# Mutating a helical minibinder against a hemerythrin domain protein

Target, a hemerythrin domain-containing protein from Micromonospora: MARDLLWVHDLIRRDLETVQGLSREVAAGVSGERVRAAIADLQTRGPLFQLKVNCLHFCEFVHHHHSLESAMLFPALRRADPELGPTVDRLESDHRRVAELLGRVESLAGELGGAGVDDDAAVRAELVAALDGLGSHLLEHLDFEESSVLATIRTMPALW

Starting binder, 88 residues: SGANKQALVDVYRGYKAYLRRLDRELDAYIASVRAQTGGEEAAREIENGRRQIAEQKARSLDRHLAFLRLNVRPENEEELGRLFAAAD

Structure prediction before any mutation:
């Protein structure tokens, strides 16, 4: 179970870097193509469509992972070591904050290519900022979880 | 435990909702390309969009199955399949 958690966290870290990189490329490298992109709406002309679908995939996977932790792992941690109560409270609070940031990213990804030319540039810039804010909080959360509960997880049976 | 089984069903429902969102994005993309371009360029753009969606669905499926298998004992896999079918 501990190796599975680390493996999933590594996937999340790598996917985050991918979407952050794509977001910066779209914001920086497509300004001269904004007119064509707005006319072509949802086109796969380079990274715009790719950014949109990668953001959706990333947000779904993080929501999925946190849902399993909140429903299965965190209750098991509280039972295995009641002294982890405050730690699990922090982890649940982190999940709520991350969920809000994921919602913002999902909303902005949904708006990509659907707005007018001027609005699309603003959406791209907002998505870069939203991904940076999400990344900062998500990476801190993953690091804290790994440092705080991994030893206990190594002693626990499979959740189902 | 019933709570753990319900959590897995809820994750499966979320995954299916995600797959439906990808299909809607592809449908919207195809409609947009047909409205704005034609001929060979439209065919290439549609094929690129389909390929990207197919790749994301494959990645999502692989990660979902790997994560579920590592967290679900082999003897419970058939019951999980029945729970997912009931949730459809």

The site is mostly helical, running from the target's Leu42 to Leu73 and including its N-terminal helix and its C-terminal Trp160. The binder has three helices. All structures are computed, and every statement about binding is inferred from them rather than measured. Each round mutates the template, the best design so far, and is compared with it.

## Contacts from binder helices 2 and 3

Round 1 makes L80N in helix 3, where binder Leu80 rests against target Trp160. Predicted affinity decreases sharply. The variant has no reliable bound pose, probably because a polar amide is a poor substitute for leucine beside an indole ring.

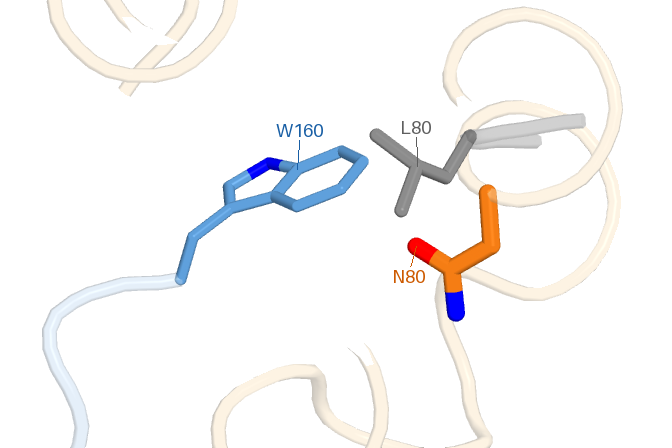
L80N beside target Trp160, with the variant overlaid on the earlier pose, the old side chain gray, the new one orange and target residues blue. In every panel, a dashed line is a polar contact in that particular model; the description keeps to bonds found in a majority of the models.

In round 2, E45T replaces a helix 2 glutamate that only grazes target residues 43 to 45. The result is a large decrease in predicted affinity. Thr45 brushes target Gly46 and the pose shifts, with binder Asn4 and Ala7 losing contacts at target Leu159 and Met72. So slight an original contact explains little, though threonine's low helix propensity may matter.

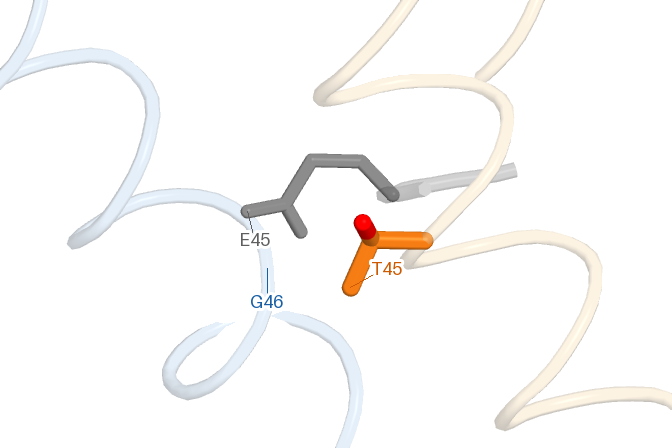
E45T near target Gly46, with the old binder overlaid on the new pose.

Round 3 tests R63T. Binder Arg63 lies against target Leu11 and Phe61, forms a salt bridge with Asp15 and hydrogen-bonds to His57. Predicted affinity decreases steeply, and no dependable pose emerges. Threonine likely lacks both the reach and the charge for this job.

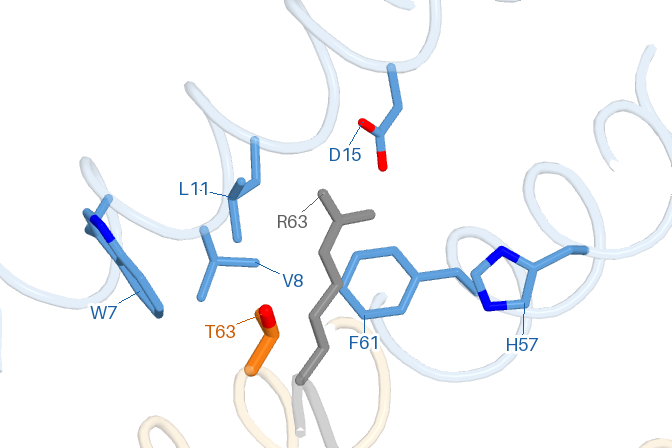
R63T among target Leu11, Asp15, His57 and Phe61.

## Along binder helix 1

Round 4 combines Y18F, S32R and R59A. Binder Tyr18 contacts target Leu56, His57 and Glu60, hydrogen-bonding to His57. Ser32 has no stable partner, while Arg59 pairs with target Asp15 and hydrogen-bonds to Asn54. Together the mutations greatly decrease predicted affinity, leaving the pose uncertain. Removing polar bonds is a plausible cause, but no single mutation can be blamed.

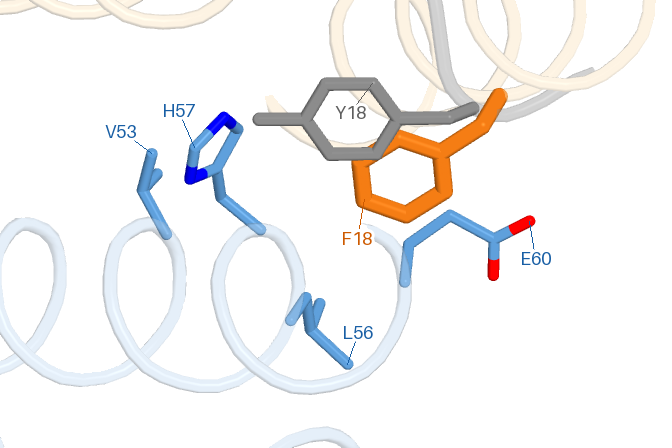
Y18F beside target Val53, Leu56, His57 and Glu60.

Round 5 brings Y15L, E25Q and E45D. Binder Tyr15 and Glu45 only skim the target, whereas Glu25 touches target Leu56 and forms a salt bridge with Lys52. Predicted affinity decreases heavily, again without a trustworthy pose. Neutralizing Glu25 may contribute, although its effect is not isolated.

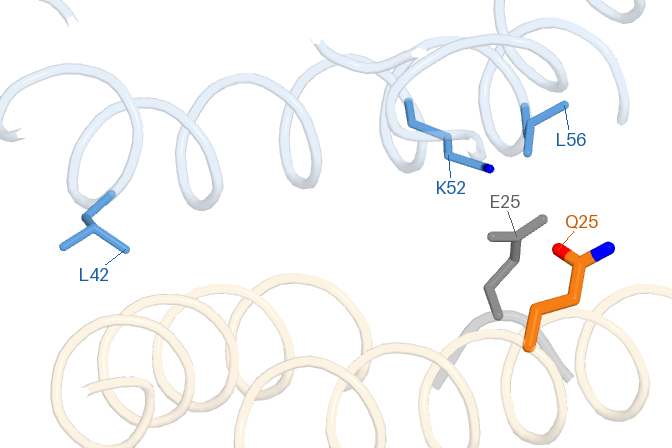
E25Q near target Leu42, Lys52 and Leu56.

Round 6 makes L8I, at a binder leucine that contacts target Leu68, Met72 and Trp160. Predicted affinity increases, and the variant becomes the template. Ile8 keeps Met72 and Trp160 but gives up Leu68, and elsewhere binder Tyr29 reaches target Gly46. The branched side chain may fit better, but the contacts do not clearly explain the gain.

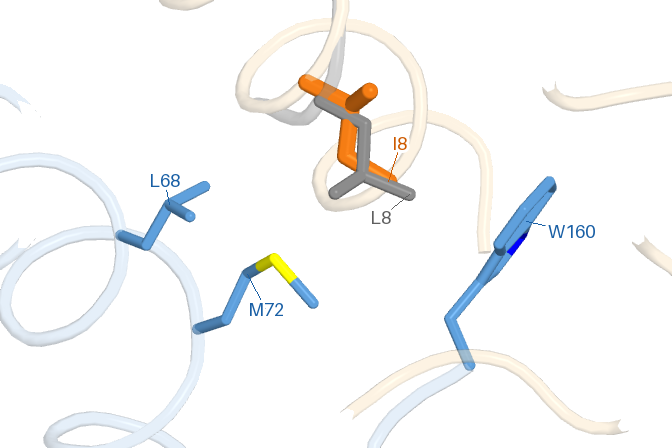
L8I with target Leu68, Met72 and Trp160.

In round 7, Q36E alters a binder glutamine that touches target Asp41 and Leu42 and hydrogen-bonds to Arg45. Predicted affinity is essentially unchanged, so Gln36 stays. Glu36 forms a salt bridge with Arg45 but also sits near the negative Asp41, and attraction and repulsion may cancel.

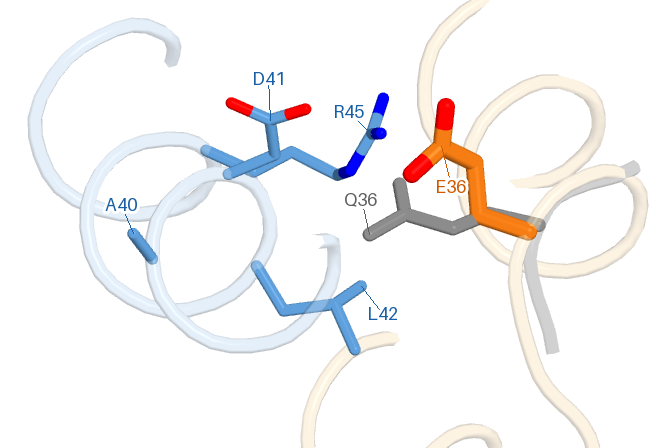
Q36E near target Asp41, Leu42 and Arg45.

## The central target helices and their flanks

Round 8 tests N71Y at the end of helix 2, where binder Asn71 meets the target only through a backbone hydrogen bond with Trp160. The mutation increases predicted affinity and joins the template. Tyr71 keeps that bond, lies against target Leu68, Met72 and Leu159, and hydrogen-bonds to the Glu69 backbone. Covering this hydrophobic patch probably outweighs the contacts that binder Asn4, Ala7 and Ala66 lose.

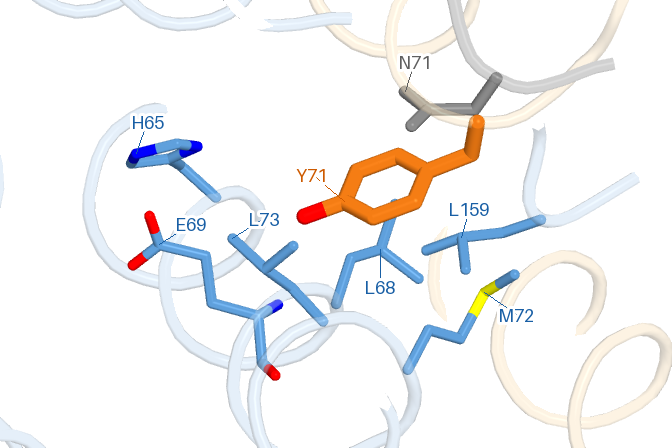
N71Y among target Leu68, Glu69, Met72 and Leu159.

Round 9 makes Y18F alone. In this template, binder Tyr18 contacts target Leu56, His57 and Glu60 and hydrogen-bonds to the His57 backbone. A large decrease in predicted affinity follows, and the mutation is dropped. Phe18 touches the same residues but cannot form the bond, and the salt bridge from binder Arg21 to target Glu106 disappears. These losses may matter in this particular background.

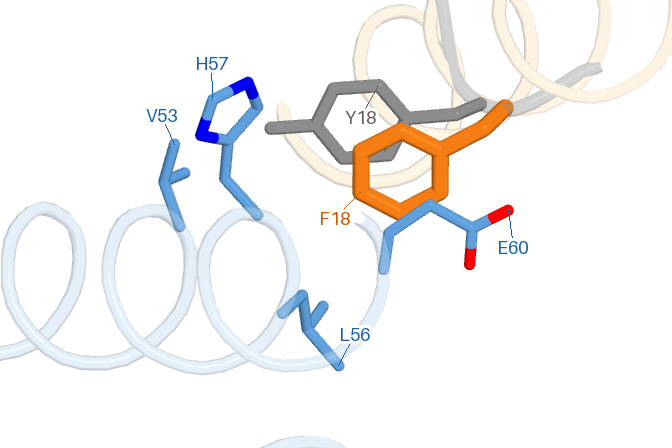
Y18F alongside target Leu56, His57 and Glu60.

Round 10 tries E45M, with binder Glu45 now just brushing target Leu42 and Gly46. Predicted affinity holds level and the template stands. Met45 settles against Leu42, apparently to little benefit. Methionine suits a helix better than threonine or aspartate, which may explain why it is tolerated.

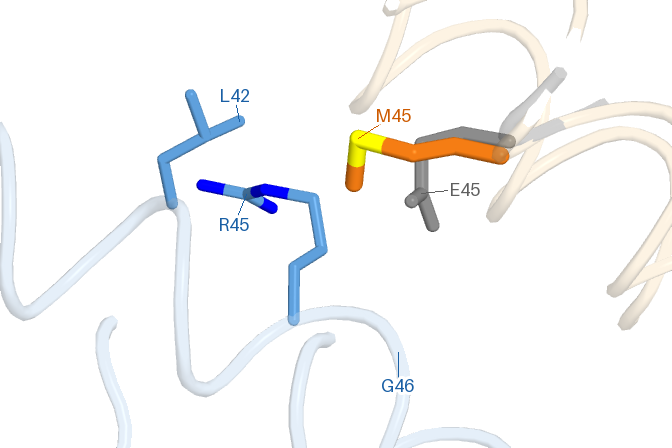
E45M near target Leu42, Arg45 and Gly46.

In round 11, H64Y replaces binder His64, which hydrogen-bonds to the target's own His64. There is no appreciable change in predicted affinity, and the histidine is retained. Tyr64 finds no lasting partner, suggesting that the bond contributes little.

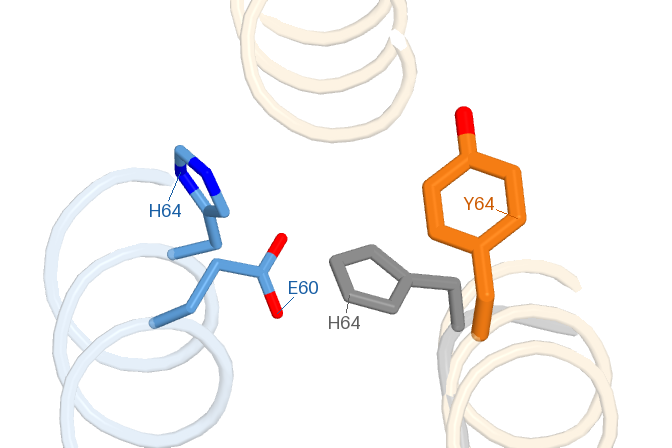
H64Y near target Glu60 and His64.

Round 12 combines Y18F, F67L and N76R. Binder Tyr18 has the contacts described in round 9, Phe67 touches target Val8, Phe61, His64 and Leu68, and Asn76 touches Trp160. Predicted affinity increases, and all three mutations enter the template. Phe18 keeps the ring contacts, Leu67 trades Val8 for His65, and Arg76 remains against Trp160. Binder Arg69 also reaches target Asp4. Since Y18F was costly alone, one or both companions presumably compensate or change its setting, but their shares are unknown.

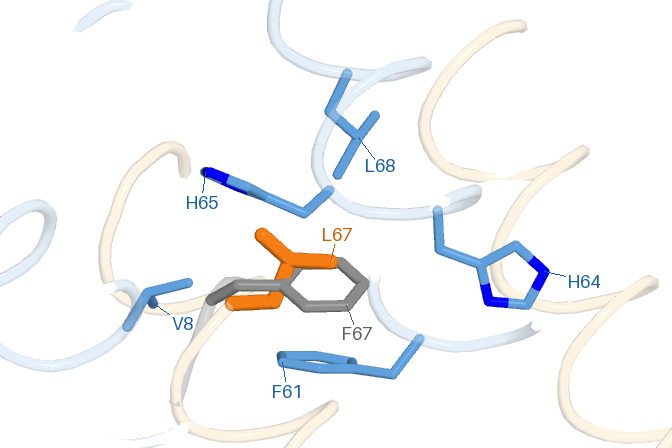
F67L among target Val8, Phe61, His64, His65 and Leu68.

## The rim of the interface

Round 13 makes E79V, where binder Glu79 borders target Trp160. Predicted affinity stays about the same, so the template is kept. Val79 makes no consistent contact. Binder Leu83 leaves Trp160 while Asn4 gains it, perhaps an even exchange.

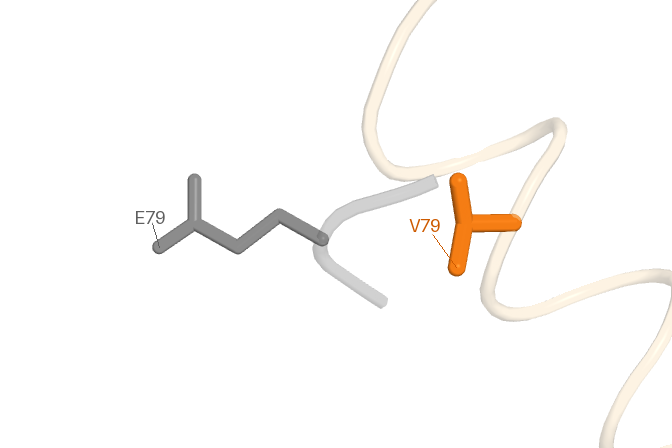
E79V, with the old binder overlaid on the new pose and no target residue close enough to draw.

Round 14 applies E41D, E45M and L70M. Binder Glu41 touches target Leu42, Glu45 skims Leu42 and Gly46, and Leu70 contacts Met1, Asp4 and Leu5. The set leaves predicted affinity much as it was and is not adopted. Asp41 loses contact, Met45 lies against target Leu42 and Arg45, and Met70 exchanges Met1 for Val8. Small gains and losses may balance.

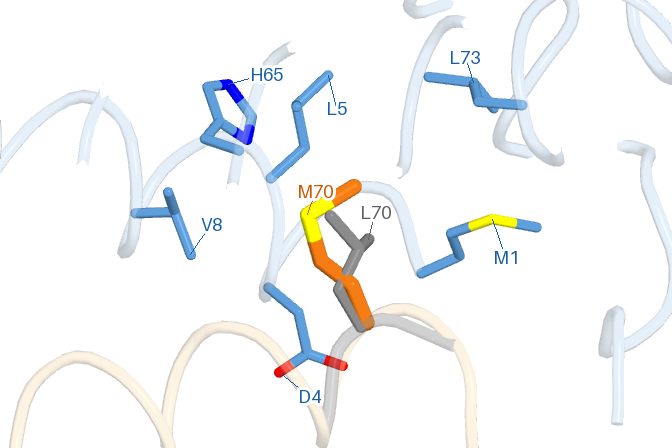
L70M near target Met1, Asp4, Leu5 and Val8.

Round 15 introduces G14Q, R21M and G49Q. Binder Gly14 grazes target Glu60 and His64, Gly49 grazes Phe49, and Arg21 touches Leu56 and pairs with Glu106. Predicted affinity shows no clear change, and none is carried forward. Gln14 contacts target His64, and Gln49 hydrogen-bonds to Gln50 and the Gly46 backbone. Met21 loses the salt bridge and most of its hold on Leu56, possibly offsetting those additions.

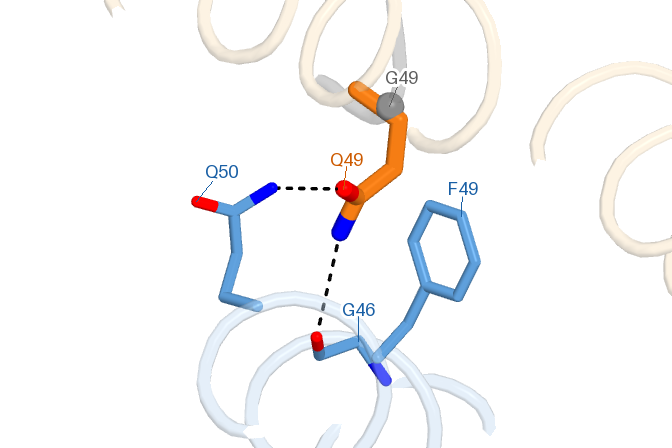
G49Q near target Gly46, Phe49 and Gln50.

## The complex as a whole

The best design comes from round 12 and carries L8I, Y18F, F67L, N71Y and N76R. Its interface is modelled with confidence, and its predicted affinity is greatly increased over the start.

Best design: SGANKQAIVDVYRGYKAFLRRLDRELDAYIASVRAQTGGEEAAREIENGRRQIAEQKARSLDRHLALLRLYVRPEREEELGRLFAAAD

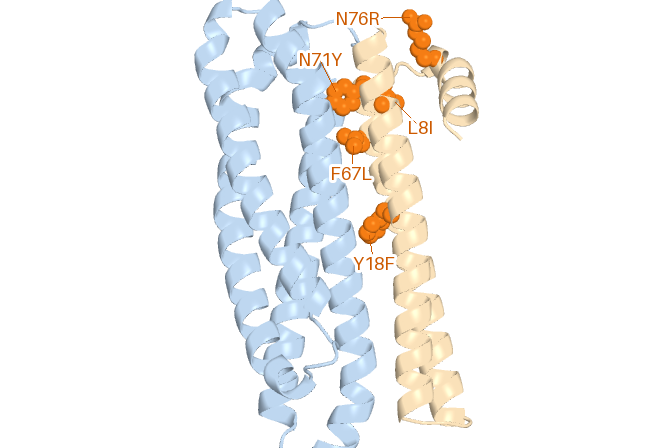
The whole complex, with the target pale blue, the binder pale orange and side chains that differ from the start as orange spheres.

## What the target wants

The predictions favor hydrophobic cover for the target's Leu68, Met72, Leu159 and Trp160, supplied by isoleucine at binder position 8, tyrosine at 71 and leucine at 80. They also favor a long, positive side chain at 63, spanning target Leu11 and Phe61 to reach Asp15. An aromatic ring at binder position 18 lies over target Leu56, His57 and Glu60, with phenylalanine favored only when it arrives with binder Leu67 and Arg76. Binder Glu25 and Arg59 are prudent to keep, though neither was changed alone.

The models argue against small polar residues at binder positions 63 and 80, threonine at 45, and removing the Tyr18 hydroxyl on its own. Adding a charge at 36 beside the opposed charges of target Asp41 and Arg45, or adding peripheral contacts at 45, brings no predicted gain.